Side-chain swaps in a minibinder against a DUF4864 protein

The starting design is a 63-residue minibinder that lays its first helix across the sheet of a DUF4864 domain-containing protein from Pseudomonadota and pairs a short strand with that sheet's edge.

Target sequence: MLKKLIRTLGLILVLSPMTAVSADSPASADAELMQGVISRQLDAFARGDASTAYAQASPVIQAKFENEDIFMAMVRQGYGVLIQPQRVEFLGPKETSNGPVFGVQVYAQDGSSWIAAYQMVRDQAENWRINGCQLMRVAGQAI

Starting binder: SSSSSSDIDRLLDILIKLIDAKNDGDGNEDEIRELLEELRRVAKELGVEVHFFFFFFGFSDDD

Backbone model:
Amino acid sequence: MLKKLIRTLGLILVLSPMTAVSADSPASADAELMQGVISRQLDAFARGDASTAYAQASPVIQAKFENEDIFMAMVRQGYGVLIQPQRVEFLGPKETSNGPVFGVQVYAQDGSSWIAAYQMVRDQAENWRINGCQLMRVAGQAI
Amino acid sequence: SSSSSSDIDRLLDILIKLIDAKNDGDGNEDEIRELLEELRRVAKELGVEVHFFFFFFGFSDDD
């Protein structure tokens, strides 16, 4: 399907010096807050604290999984690599048109390597919450 | 080495674009297809295999 509305944009590059770099970016403080939310949920998974793990999820996720027991059943079934991994590395957030996505490299207990991409949102109280998590396994070089 | 970190960041960038394209809704099938091809090319360049579960929303999960 062809969208022909793209051809008429005039180019205005008046903002050439927009390379201005924000030294005290709110995004850096937000990155630490988002990391704290994710870290708290991972810690809660590790100690079986369903209530704390559920509390890090957004209202949208909580509506989908109506209590912490249903939520944890889903986590055990589909996100087991996030339960007591050997190690995680926090890769930080990247902005998208749908909000920030925070990357985490996860080394699962069986030695497999994964990238977890956490979709982050602010709730109405302006607290960061986890609105989704996509997993991608990255296997080492083939023999 | 730092090339290993750079390699993971390249894969993450493509994954993030896939997630964003999926969240944008209808009409992104060509972009998603192109991103999946790019993921395959980058994985091959890096000498790794990747397995991506593309339609997960939230913590939905099992096939």
């Amino acid at each position: 399907m062809l969208k022909k509305l793209i051809r008429t944009l005039g180019l205005i590059l008046v903002l050439s010096p927009m390379t201005a770099v924000s030294a005290d970016s709110p995004a850096s403080a937000d990155a630490e807050l988002m990391q704290g939310v994710i870290s708290r949920q991972l810690d809660a998974f590790a100690r079986g604290d369903a209530s704390t793990a559920y509390a890090q999820a957004s209202p949208v996720i909580q509506a989908k999984f109506e209590n912490e027991d249903i939520f944890m059943a889903m986590v055990r079934q589909g996100y087991g690599v996030l339960i007591q991994p050997q190690r995680v590395e926090f890769l930080g957030p990247k902005e998208t048109s749908n909000g920030p996505v925070f990357g985490v490299q996860v080394y699962a207990q069986d030695g497999s390597s994964w990238i977890a991409a956490y979709q982050m949102v602010r709730d109405q109280a302006e607290n960061w919450r986890i609105n989704g998590c996509q997993l991608m396994r990255v296997a080492g070089q083939a023999i | 080495s730092s090339s290993s970190s750079s390699d993971i960041d390249r894969l993450l960038d493509i994954l993030i674009k896939l997630i964003d394209a999926k969240n944008d809704g209808d009409g992104n099938e060509d972009e998603i297809r192109e991103l999946l091809e790019e993921l395959r090319r980058v994985a091959k360049e890096l000498g790794v295999e990747v397995h991506f579960f593309f339609f997960f929303f939230g913590f939905s999960d099992d096939d």

On the binder's helix, Ile8, Leu12, Leu15 and Ile16 cover target Leu91, Val101, Gly103, Ile115 and Ala117. Binder Asp9 and Asp13 form salt bridges with target Lys94, while Asp20 hydrogen-bonds to the target's Thr96–Asn98 loop. The binder's strand bonds backbone to backbone with target Arg137 and Ala139.

All structures and binding effects here are model predictions, not experimental findings. Each candidate makes swaps in the parent sequence, the best binder so far.

The first candidate carries Gly47Leu and Glu49Val, and predicted affinity falls. Val49 keeps the backbone bond to target Ala139 and adds contact with Gln141, but the binder shifts and its Phe59 leaves target Cys133. Extra hydrophobic surface may offer little beside this target loop.

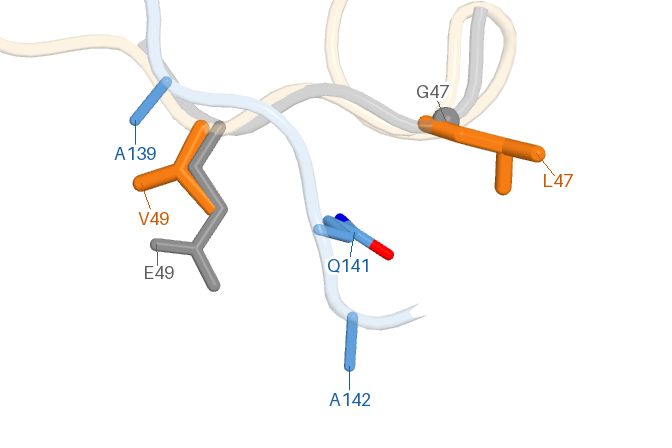
Gly47Leu and Glu49Val with target Ala139, Gln141 and Ala142, showing old side chains in gray, new ones in orange and target residues in blue. Dashes in these pictures mark polar contacts in a single prediction; the description keeps to bonds found in a majority of the models.

With Leu12Phe and Phe57Asp, predicted affinity holds level, so the parent sequence stays. The new ring reaches target Lys94, Val101 and Ala117 but gives up Ile115, while Asp57 only grazes target Lys64. The swaps could be neutral or could cancel.

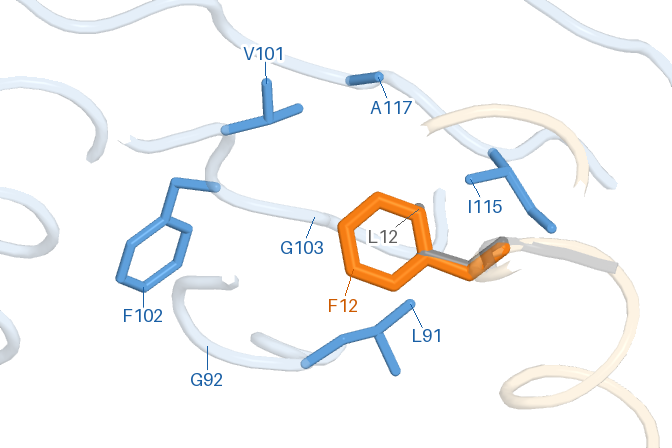
Leu12Phe with target Leu91, Val101, Gly103, Ile115 and Ala117.

Leu11Met with His51Tyr makes the design less likely to bind, by the model. Met11 meets target Val138 as leucine did, and Tyr51 adds packing against target Arg137 and Ala139. However, the pose moves and binder Phe59 again loses target Cys133, so local gains may carry distant costs.

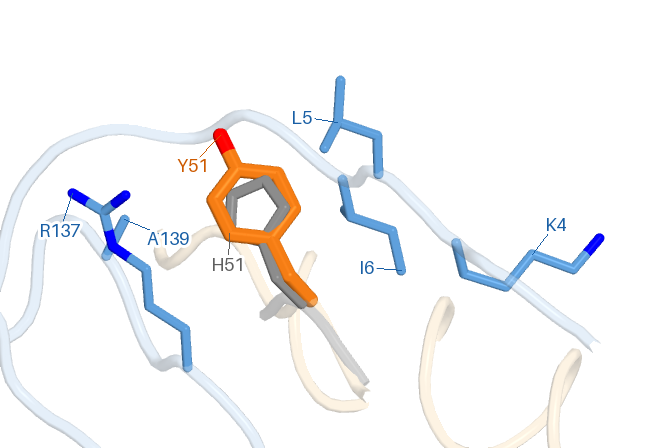
His51Tyr with target Arg137 and Ala139, the old binder overlaid on the new pose.

Next come Val48Pro, Glu49Ala and Phe53Tyr, and predicted affinity falls sharply. Position 48 loses target Val138, position 49 loses its backbone bond to target Ala139, and Tyr53 trades target Trp114 for Arg137. Proline's constrained backbone may distort the entry to the strand, though it is not tested alone.

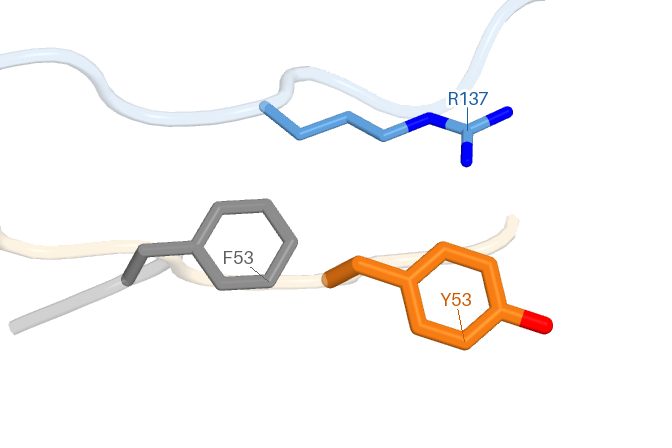
Phe53Tyr with target Arg137, the old binder overlaid on the new pose.

Glu49Lys and Phe52Tyr leave predicted affinity about the same and are not kept. The bond to target Ala139 survives the charge reversal, as suits a backbone interaction. Tyr52 loosens its contact with target Met136, while binder Asp61 gains a salt bridge to target Lys64.

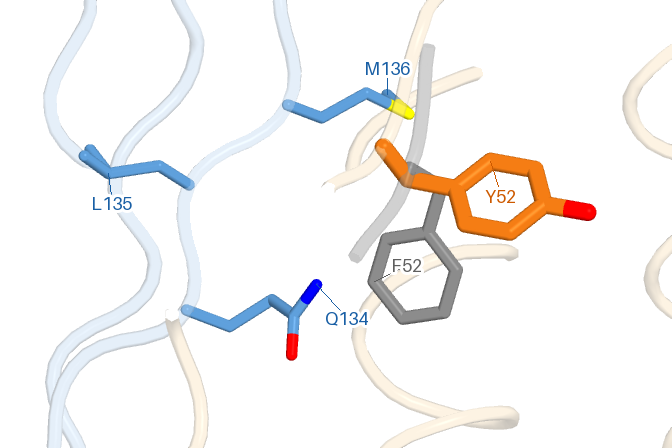
Phe52Tyr with target Gln134, Leu135 and Met136.

The candidate with Ile19Trp and Asp20Thr is less likely to bind, by the model. Tryptophan extends onto target Ala117, Gly132 and Cys133, but Thr20 lacks aspartate's hydrogen bonds to the target's Thr96–Asn98 loop. Binder Asn23 and Asp24 lose their hydrogen bonds too, suggesting that the added packing cannot replace this polar network.

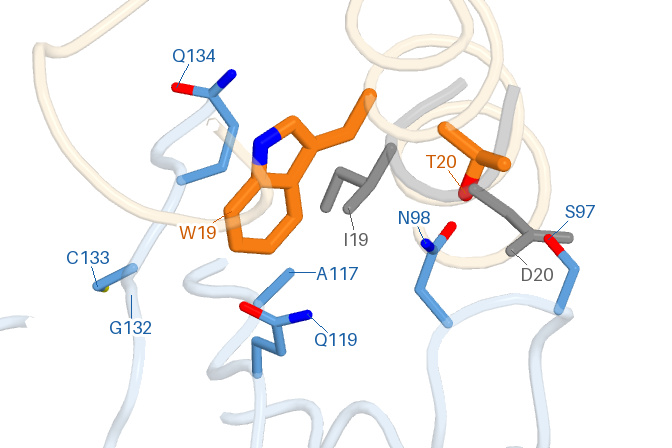
Ile19Trp and Asp20Thr with target Ser97, Asn98, Gln119 and Gln134.

Combining Ile8Met, Val48Phe and His51Ile lowers predicted affinity. Each position retains its partners, with Phe48 adding target Gly140 and Ile51 adding target Ala139. The cost may lie in the shifted pose, where binder Leu15 leaves target Ala117 and Asp20 loses bonds to target Ser97 and Asn98.

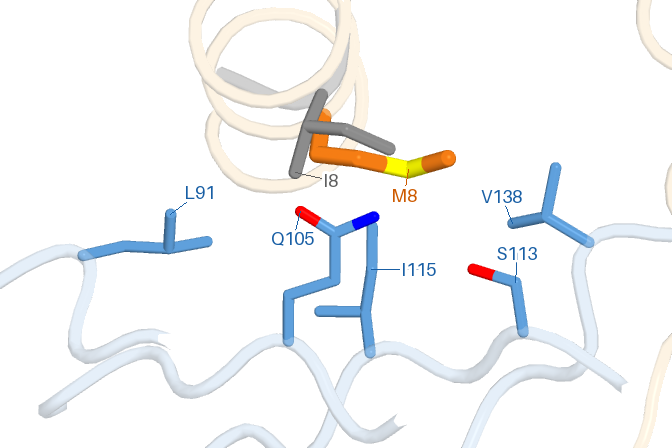
Ile8Met with target Leu91, Gln105 and Ile115.

After Phe57Trp and Phe59Tyr, predicted affinity is essentially unchanged, and the parent sequence stands. Tyr59 lets go of the target's hydrophobic Ile61, Phe71, Met74 and Cys133, while Trp57 settles against target Gly132 and Cys133. One ring may be compensating for the other.

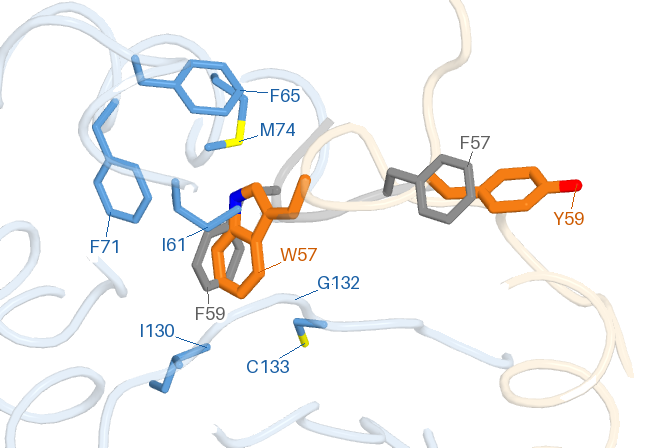
Phe57Trp and Phe59Tyr with target Ile61, Phe71, Met74 and Cys133, the old binder overlaid on the new pose.

Ile8Phe, Leu39Phe and Phe56Leu together make binding far less likely, by the model. In the parent sequence, Ile8 rests on target Gln105 and Ile115, and Leu39 on target Met136. Rings might crowd those sites, but the model cannot place this candidate reliably, leaving no new contacts to explain the result.

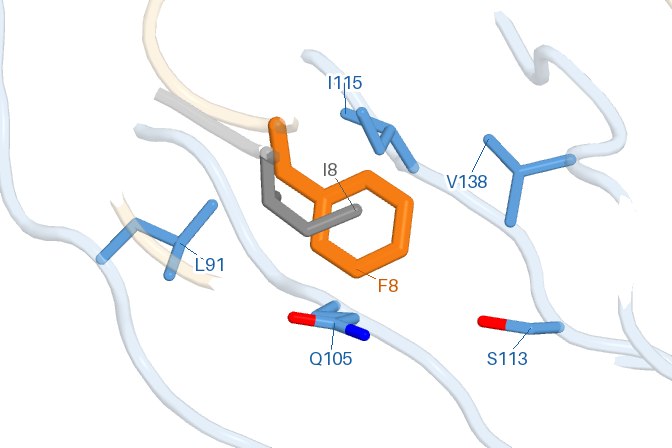
Ile8Phe with target Gln105, Ile115 and Val138.

With Leu12Phe and Ile16Thr, predicted affinity rises, and this candidate becomes the parent sequence. Phe12 keeps target Leu91, Gly103 and Ile115 and adds Lys94, Val101 and Phe102. Glycine has no side chain, so the target plausibly has room for a ring above Gly103. Thr16 holds isoleucine's contacts with target Lys94 and Val101. Since Leu12Phe brought no gain alongside Phe57Asp, the credit belongs to the present pair.

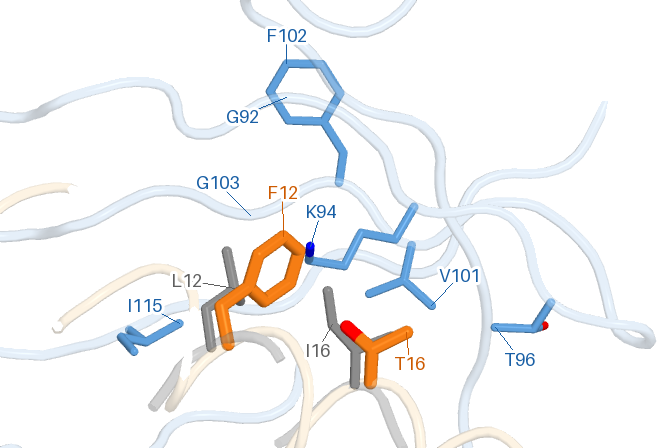
Leu12Phe and Ile16Thr with target Lys94, Val101, Phe102, Gly103 and Ile115.

Adding Asp13Asn, Val50Glu and Phe53Tyr lowers predicted affinity. Position 13's salt bridge to target Lys94 becomes a hydrogen bond, Glu50 loses target Met136, and the strand's backbone bonds to target Leu135, Arg137 and Ala139 disappear. A charge facing hydrophobic methionine may peel the strand away.

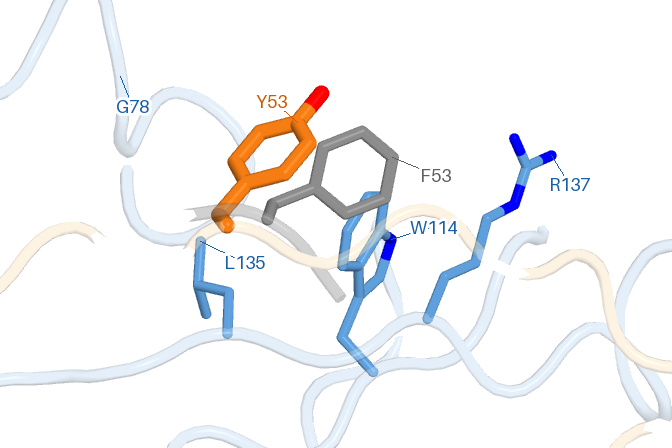
Phe53Tyr with target Trp114, Leu135 and Arg137.

Asp9Val and Leu39Phe follow, and predicted affinity falls steeply. Valine cannot form the salt bridge to target Lys94, and although Phe39 still meets target Met136, binder Phe53 loses its backbone bond to target Leu135. Lost charge, added bulk or both could be responsible.

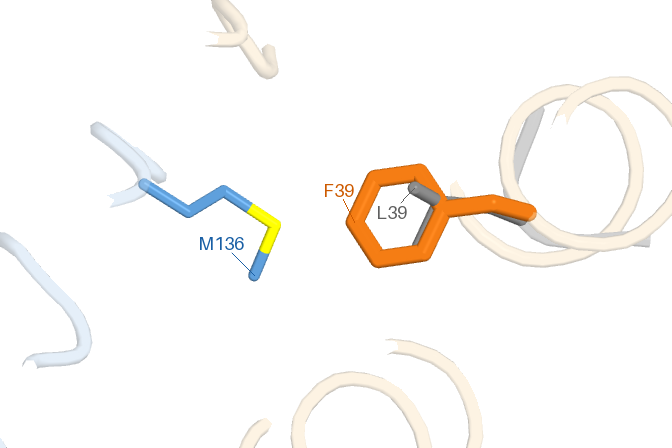
Leu39Phe with target Met136.

A candidate bearing Asp20Leu, Glu49Phe and Val50Glu is far less likely to bind, by the model. Leu20 touches target Thr96 and Asn98 without hydrogen-bonding, while positions 49 and 50 detach from target Ala139 and Met136. The helix and strand both appear to lose an anchor.

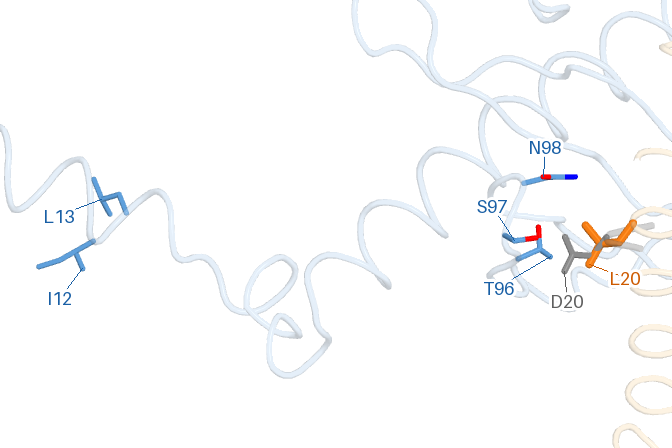
Asp20Leu with target Thr96, Ser97 and Asn98.

Thr16Val and Asp24Asn make little difference to predicted affinity and are not carried forward. Valine, similar to threonine in shape, meets the same target Lys94 and Val101, suggesting that the hydroxyl is dispensable. Asn24 keeps a hydrogen bond to target Asn98 and adds Ser97.

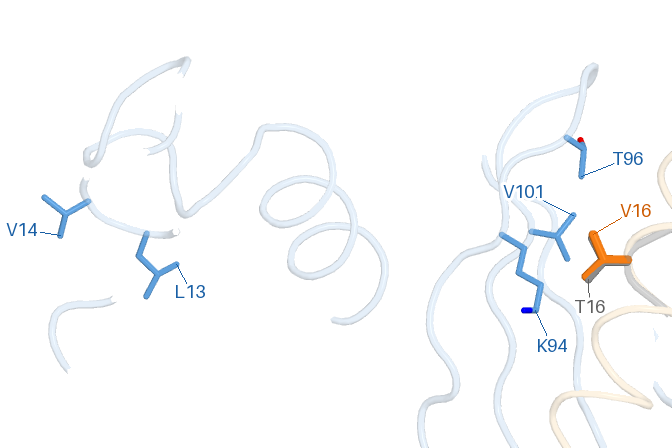
Thr16Val with target Lys94, Thr96 and Val101.

For Asp20Glu, Lys22Leu and Phe56Arg, predicted affinity stays level, and the parent sequence remains. Glu20 still hydrogen-bonds to target Ser97, so a longer acid seems tolerable despite lost bonds to target Thr96 and Asn98. Positions 22 and 56 have little or no target contact before or after.

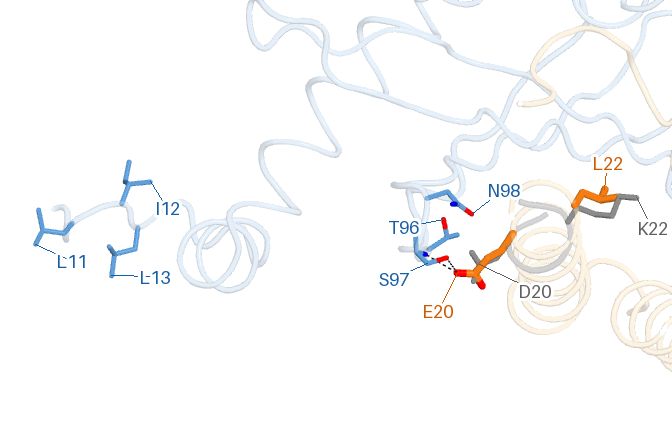
Asp20Glu and Lys22Leu with target Thr96, Ser97 and Asn98.

Asp13Ser, His51Thr and Phe52Leu make the design more likely to bind, by the model, and all three enter the parent sequence. Ser13 touches target Lys94 without the salt bridge, Thr51 keeps the backbone bond to target Arg137, and Leu52 stays against target Met136. These contacts do not explain the gain, though threonine's preference for strands may contribute.

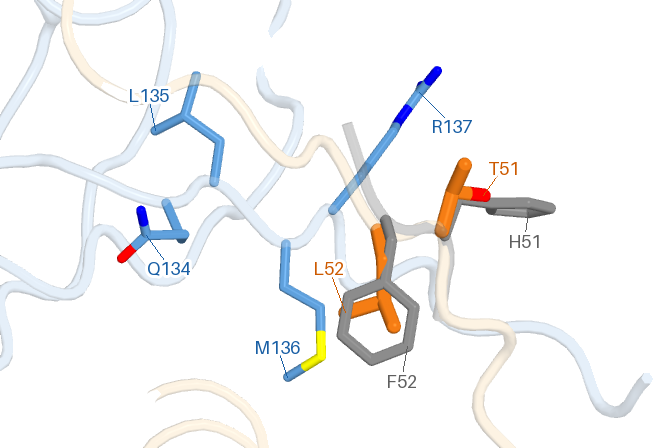
His51Thr and Phe52Leu with target Gln134, Leu135, Met136 and Arg137.

With Leu15Phe, Lys44Arg and Phe53Tyr, predicted affinity hardly moves, so the swaps are dropped. Phe15 adds target Gln134 and Leu135 to Ala117 and Met136, with no evident benefit. Arg44 stays off the interface, and Tyr53 preserves phenylalanine's contacts.

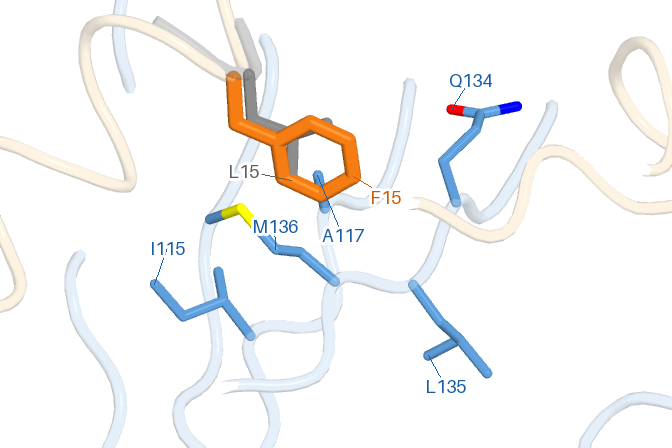
Leu15Phe with target Ala117, Gln134, Leu135 and Met136.

Glu49Ser with Phe53Tyr leaves the design about as likely to bind, by the model, and is not kept. Tyr53 stays against target Trp114 but loses its packing with Leu135. The backbone bonds to target Ala139 and Leu135 persist, which may be what matters here.

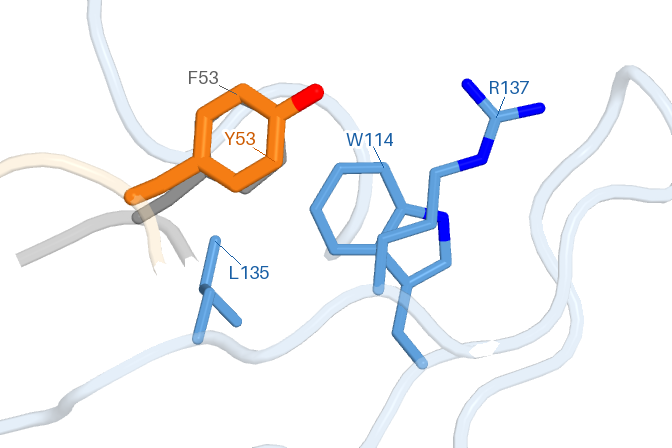
Phe53Tyr with target Trp114, Leu135 and Arg137.

The best design carries Leu12Phe, Asp13Ser, Ile16Thr, His51Thr and Phe52Leu. Its predicted affinity is far above that of the start, and its interface is modelled with confidence.

Final binder: SSSSSSDIDRLFSILTKLIDAKNDGDGNEDEIRELLEELRRVAKELGVEVTLFFFFFGFSDDD

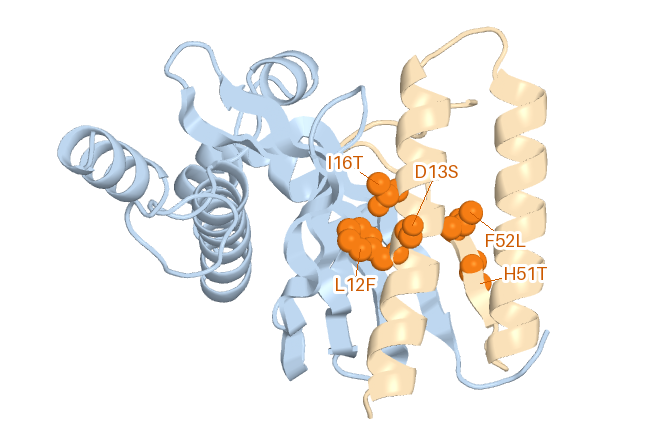
The whole final complex, with the target pale blue, the binder pale orange and side chains that differ from the start as orange spheres.

The predictions favor a binder helix with a mostly hydrophobic face against the target's sheet: Phe12 over target Gly103, a compact threonine or valine at 16, and Ile8, Leu11, Leu15 and Ile19 around them. They also favor polar anchors at either end, with Asp9 facing target Lys94 and an acid at 20 facing the target's Thr96–Asn98 loop.

Along the sheet's edge, they favor intact backbone pairing from binder positions 49, 51 and 53, with aliphatic side chains at 39, 48, 50 and 52 against target Met136 and Val138. Binder position 49 accepts glutamate, lysine or serine, and 53 accepts phenylalanine or tyrosine. In the final model, binder Phe57 also covers the hydrophobic patch around target Ile61, Phe65 and Met74.

The swaps to avoid, each seen only in combination with others, are proline at 48, glutamate at 50, phenylalanine at 39 and loss of the acid at 9 or 20. Larger side chains often add contacts without raising predicted affinity, especially when existing hydrogen bonds are lost in exchange.